# Fitting a minibinder to a DUF5615 family PIN-like protein

How can one small protein satisfy exposed backbone, a greasy helical surface and charged arginines all at once? That is the problem this site on a cyanobacterial DUF5615 family PIN-like protein poses for an 81-residue minibinder. All structures and binding outcomes here are computed, not measured.

Target sequence: MVWQEVCAEKRFFITLDLDFSDVRRFPPGTHPGILLLRSRNRSRQAVLEILTRVVNEQSLTALKGCLVVADEIQTRIRRPLQNP

Starting binder: QNFNFSFVLEKYKSVEAAEAKAESLQERVEEADGDKDAKLDILFNIRITLAAIKYDYPGSSKGKKVLKKYIKYIRKVEAQL

Modelled complex:
Amino acid sequence: MVWQEVCAEKRFFITLDLDFSDVRRFPPGTHPGILLLRSRNRSRQAVLEILTRVVNEQSLTALKGCLVVADEIQTRIRRPLQNP
Amino acid sequence: QNFNFSFVLEKYKSVEAAEAKAESLQERVEEADGDKDAKLDILFNIRITLAAIKYDYPGSSKGKKVLKKYIKYIRKVEAQL
Repeated sequence: MVWQEVCAEKRFFITLDLDFSDVRRFPPGTHPGILLLRSRNRSRQAVLEILTRVVNEQSLTALKGCLVVADEIQTRIRRPLQNP
Repeated sequence: QNFNFSFVLEKYKSVEAAEAKAESLQERVEEADGDKDAKLDILFNIRITLAAIKYDYPGSSKGKKVLKKYIKYIRKVEAQL
């Protein structure tokens, strides 16, 4: 799926591709939201456990536009800049 | 086995439509008896379906029941593998 199609869908984009962590290329607030799954164990099951945890713990609808980076232990959120 | 993917959660027209998908996947798990890797792949797709319900229908009582049902099912199958 190409990035233009992701933005047209206006839904959270879920990926293992670390290129999407580059906030200069993908600034929070300019996309529907990115969930980047960082797993040391790249097995299908290990990645799914992270995804399941994030969906259960977070409202991705409430994190629209954010870069959300999740690994086996924690979830970090990069939010769109709020104007002071 | 390593894998890499990128996707957008599928949007179902209703909780009932997503439940029908989960039921279809459950049948495929049972048809894959004796094939652990096939079962794990199908269980993966059930978890993705449940994530889609949670994403689009987070306040639905029907949705919550479907999630509970299939989380229990997945755990049961995984315990037997």

Each trial modifies the baseline, the best design so far. Residues belong to the binder unless called the target's.

## Trial 1: Lys11Leu

Lys11, in a loop, lies against target Arg11. Is the binder improved by Lys11Leu?

It appears not; predicted binding worsens. The complex cannot be placed reliably, so the cause is unclear.

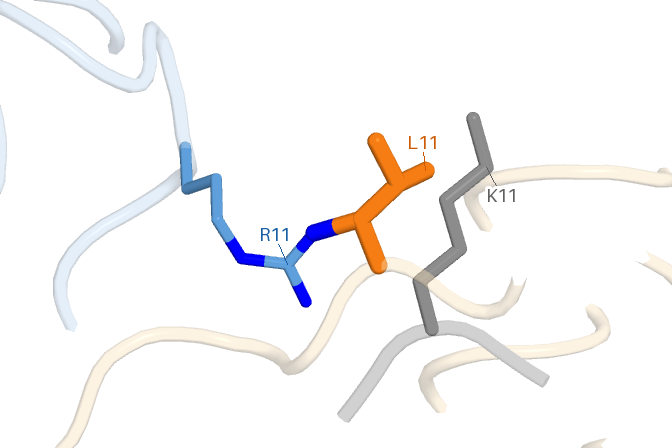
Lys11Leu beside target Arg11, with the old side chain gray, the new one orange and target residues blue. In every panel, a dashed line is a polar contact in that particular model; the discussion ignores those that don't recur across predictions.

## Trial 2: Phe44Leu

Phe44, in helix 2, rests on target Arg44 and Leu48. Is Phe44Leu affinity-enhancing, affinity-reducing or neutral?

It is predicted to be strongly enhancing, and joins the baseline. Leu44 meets target Val47 and Leu48, while Leu9 gains a backbone hydrogen bond with target Phe12. The smaller side chain may let the binder settle closer.

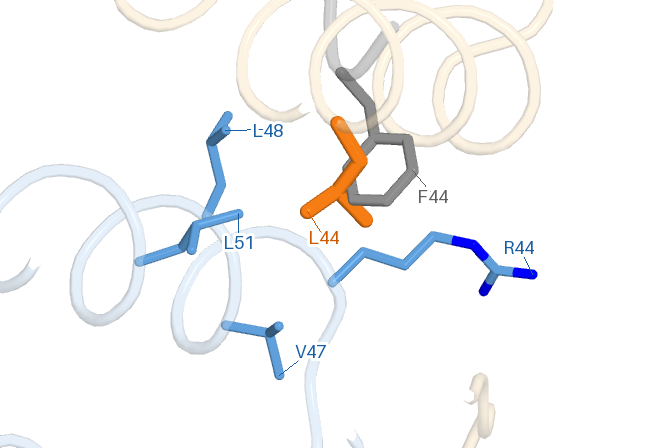
Phe44Leu with target Arg44, Val47, Leu48 and Leu51.

## Trial 3: Asp41Gln

Asp41, in helix 2, forms a salt bridge with target Arg44. Does Asp41Gln make a weaker binder?

Yes, much weaker in the prediction. Glutamine hydrogen-bonds to the arginine, but a neutral amide probably cannot replace the attraction between opposite charges.

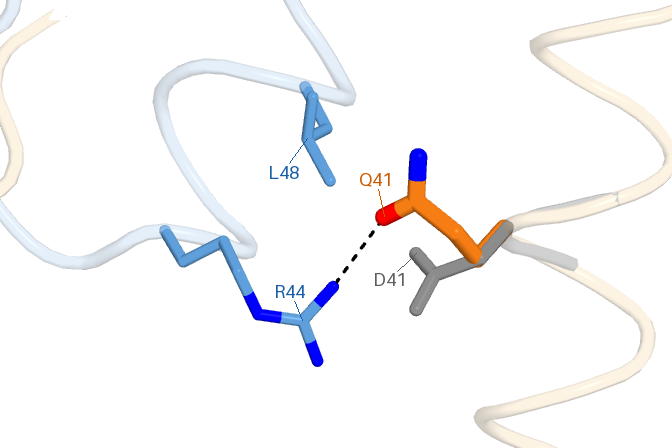
Asp41Gln with target Arg44 and Leu48, the old binder overlaid on the new pose.

## Trial 4: Asn4Ile

Loop residue Asn4 only grazes target Leu16 and Asp17. Should Asn4Ile be avoided?

Yes, modelled binding drops sharply. Isoleucine finds no lasting contact, and nearby packing shifts: Phe5 and Phe7 reach target Leu51, while Leu9 leaves target Ile14. Asparagine may help shape the loop.

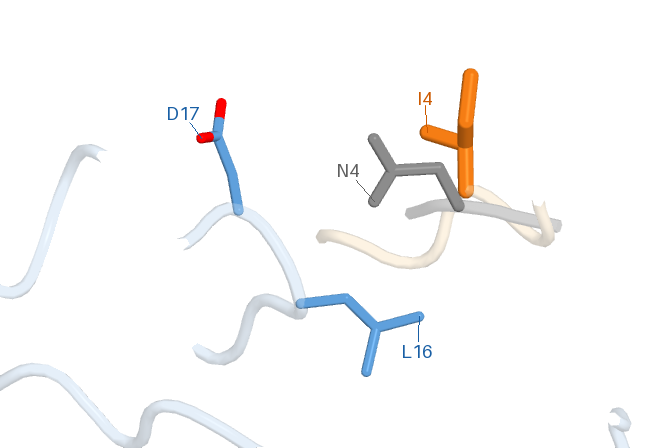
Asn4Ile with target Leu16 and Asp17.

## Trial 5: Arg75Lys

Arg75, in helix 3, brushes target Thr52. Should Arg75Lys go into an affinity-maturation round?

It is optional; predicted binding seems unaffected, and the baseline keeps arginine. Lysine makes no stable contact, suggesting a peripheral position.

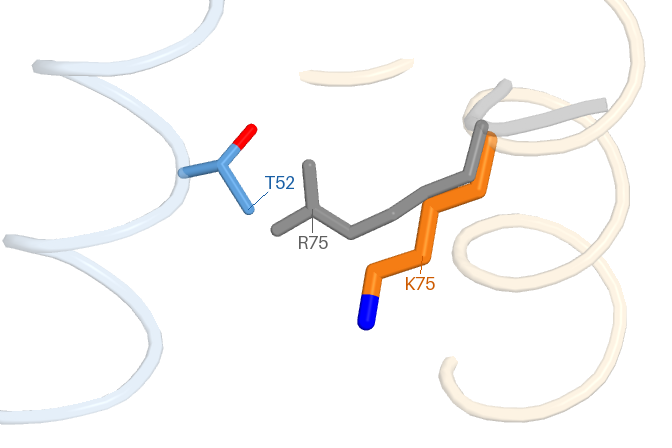
Arg75Lys with target Thr52.

## Trial 6: Phe5Val

Loop residue Phe5 touches target Ile14, Leu16 and Val47, and pairs its backbone with that leucine's. Is the binder improved by Phe5Val?

It appears not; computed binding is far worse. Valine retains the leucine contacts and adds a backbone hydrogen bond to target Thr15, but loses the other packing, and Leu44 leaves target Val47. A short side chain branching next to the backbone may fit poorly.

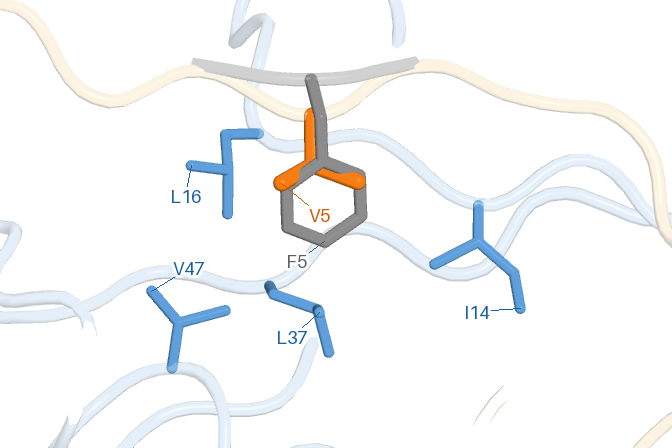
Phe5Val with target Ile14, Leu16, Leu37 and Val47.

## Trial 7: Phe7Met

Phe7, in the binder's strand, meets target Ile14 through packing and backbone hydrogen bonding. Does Phe7Met enhance affinity, reduce it or leave it alone?

It greatly reduces predicted affinity. Methionine keeps both interactions, but Phe5 loses target Val47 and Leu9 loses target Ile14. The rigid ring perhaps braces its neighbors.

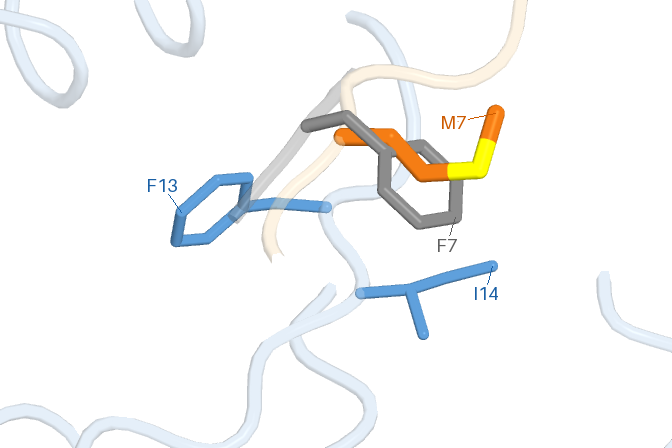
Phe7Met with target Phe13 and Ile14.

## Trial 8: Tyr55Gln

Tyr55, in helix 2, nestles among target Arg11, Phe12, Leu60, Thr61 and Lys64. Does Tyr55Gln weaken binding?

Yes, severely, by prediction. No dependable pose emerges, but glutamine plausibly cannot fill the space the ring occupies.

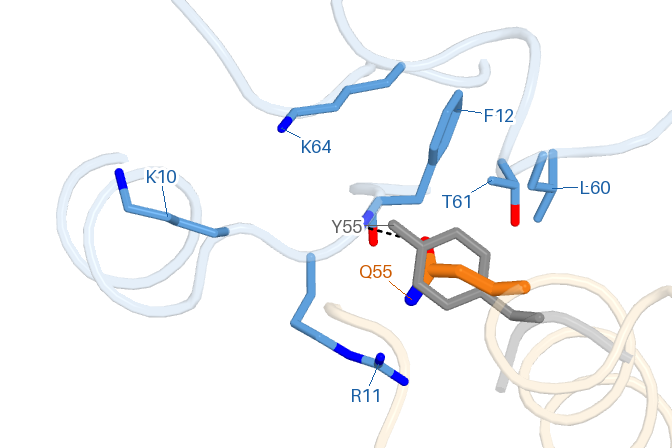
Tyr55Gln with target Arg11, Phe12, Leu60, Thr61 and Lys64.

## Trial 9: Asn4Trp

Asn4 sits in its loop at the fringe of target Leu16 and Asp17. Should Asn4Trp be avoided?

Yes, expected binding falls steeply. Tryptophan packs against both residues, but Phe3, Asp37 and Leu44 each lose contact with a partner. Like isoleucine, it may disturb a loop better served by a small polar residue.

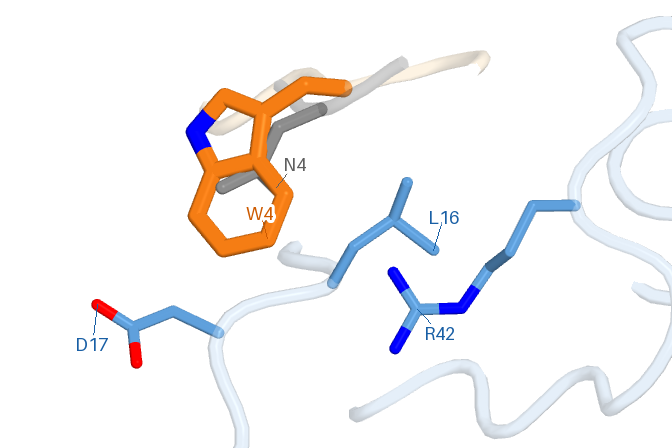
Asn4Trp with target Leu16, Asp17 and Arg42.

## Trial 10: Leu9Phe

Loop residue Leu9 lies on target Phe12 and Ile14, with backbone hydrogen bonds to target Arg11 and Phe12. Does Leu9Phe belong in affinity maturation?

No; it seems to undermine predicted binding badly. The pose is uncertain, so crowding by the larger ring is only a guess.

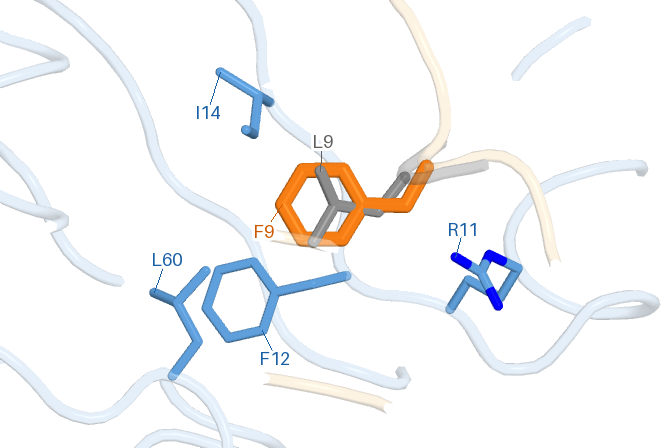
Leu9Phe with target Arg11, Phe12, Ile14 and Leu60.

## Trial 11: Lys54Tyr

Lys54, in helix 2, hydrogen-bonds to the backbone of target Val55. Is the binder improved by Lys54Tyr?

It appears not; modelled binding worsens greatly, with no trustworthy pose. A stiff ring may be unable to reach the backbone as flexible lysine does.

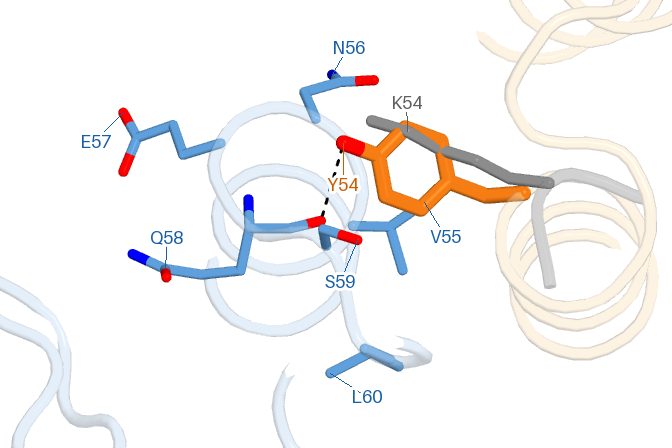
Lys54Tyr with target Val55 through Leu60.

## Trial 12: Lys54Arg

Lys54 still bonds to the backbone of target Val55. Is Lys54Arg enhancing, reducing or neutral?

On this baseline it strongly reduces computed affinity. Arginine only skims target Val55 and Thr61, and Arg47 loses target Leu51 and Val55. Positive charge alone seems insufficient without the hydrogen bond.

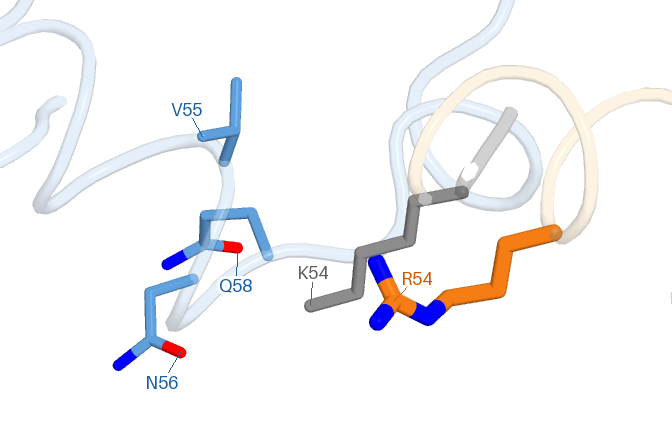
Lys54Arg with target Val55, Asn56 and Gln58.

## Trial 13: Asp41Met

Asp41 both touches target Arg44 and pairs with its charge. Does Asp41Met make a weaker binder?

Yes, a far weaker one is predicted. Methionine keeps the packing without the salt bridge, and helix 2 loses contacts with target Val47 and Val55. Together with glutamine's result, this points to a need for negative charge.

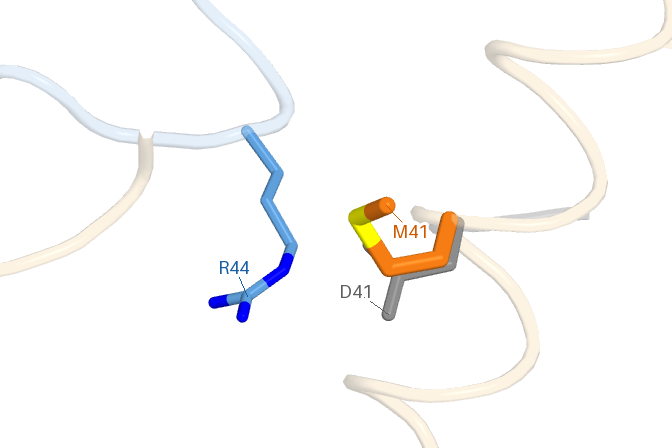
Asp41Met with target Arg44.

## Trial 14: Ile71Asn

Ile71, in helix 3, scarcely reaches target Asn56. Should Ile71Asn be avoided?

No, it boosts predicted binding and enters the baseline. Asn71 has no persistent partner. Ile48 gains packing against target Leu51, while Phe7 and Arg47 lose some, so the contacts do not clearly explain the gain.

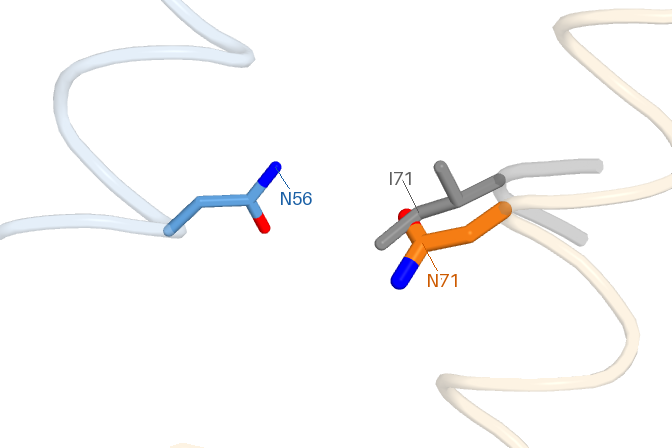
Ile71Asn with target Asn56.

## Trial 15: Lys54Arg

With Asn71 in place, Lys54 still bonds to the backbone of target Val55. Should Lys54Arg go into affinity maturation on this baseline?

It is optional; modelled binding is about the same, and lysine stays. Arginine now preserves the hydrogen bond, which may explain the difference from trial 12.

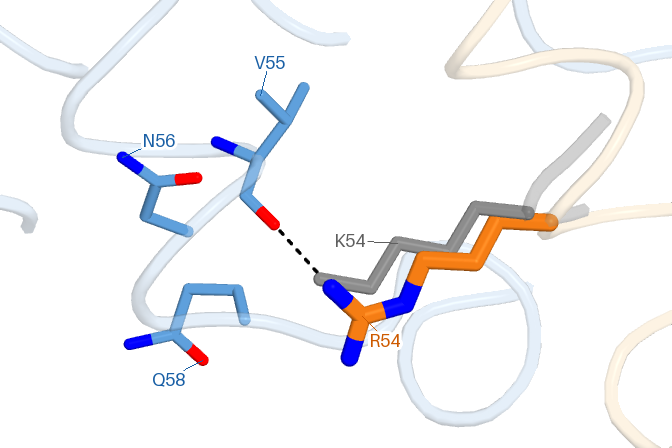
Lys54Arg with target Val55, Asn56 and Gln58.

## Trial 16: Phe5His and Arg47Met

Loop residue Phe5 now touches target Ile14, Leu16, Leu37 and Val47. Arg47, in helix 2, lies along target Leu48, Leu51 and Thr52, hydrogen-bonding to the last. Is the binder improved by Phe5His with Arg47Met?

It appears so; predicted binding improves, and both join the baseline. His5 keeps only the backbone pairing with target Leu16, while Met47 covers target Leu51, Thr52 and Val55. New hydrogen bonds link Asn71 to target Asn56 and Lys54 to the backbone of target Gln58. Methionine may suit this largely nonpolar surface, but neither substitution can be credited alone.

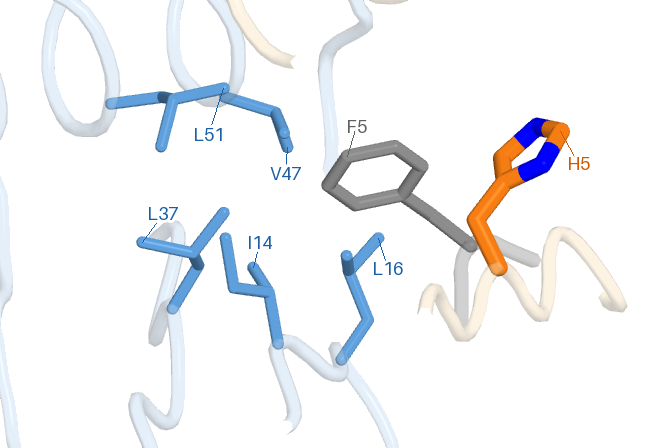
Phe5His with target Ile14, Leu16, Leu37, Val47 and Leu51.

## Trial 17: Leu40Ile

Leu40, in helix 2, leans on target Arg44 and Gln45. Is Leu40Ile enhancing, reducing or neutral?

The prediction is neutral, so leucine stays. Isoleucine also reaches target Leu48, but lost packing at Val8, Leu9 and Leu44 may offset that.

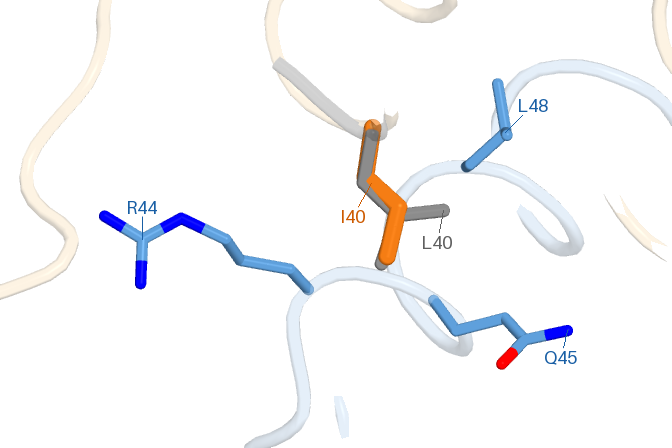
Leu40Ile with target Arg44, Gln45 and Leu48.

## What this target wants from a binder

The best design carries Phe44Leu, Ile71Asn, Phe5His and Arg47Met, and is predicted to bind far better than the start.

Final binder: QNFNHSFVLEKYKSVEAAEAKAESLQERVEEADGDKDAKLDILLNIMITLAAIKYDYPGSSKGKKVLKKYNKYIRKVEAQL

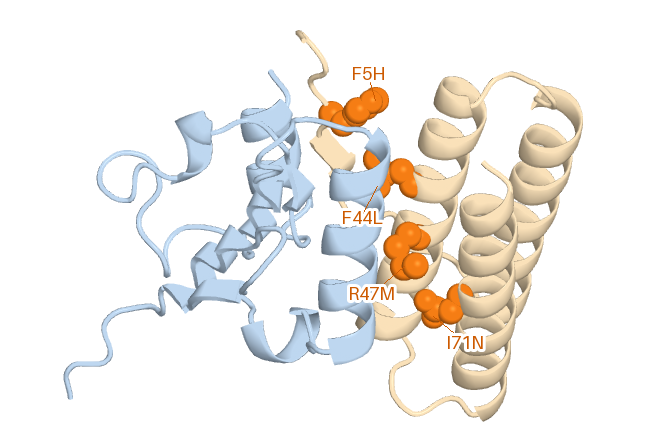
The final complex, target pale blue and binder pale orange, with side chains that differ from the start as orange spheres.

The predictions favor pairing the backbone of binder residues 5, 7 and 9 with target Leu16, Ile14 and Phe12. Along this stretch they prefer small, polar Asn4, aromatic Phe7 and aliphatic Leu9. Position 5 accepts phenylalanine, or histidine alongside Met47.

On helix 2, they favor acidic Asp41 against target Arg44, and aliphatic or flexible nonpolar side chains, Leu44 and Met47 (tested only with His5), along the target's helix. Position 54 does best with a donor that reaches the target's backbone, and position 55 with tyrosine's broad ring. At the rim, polar Asn71 is preferred to isoleucine.

They disfavor neutralizing Asp41, putting bulky hydrophobic residues at position 4 or valine at 5, removing the ring at 7 or 55, placing a ring at 9, 44 or 54, and replacing Lys11 with leucine.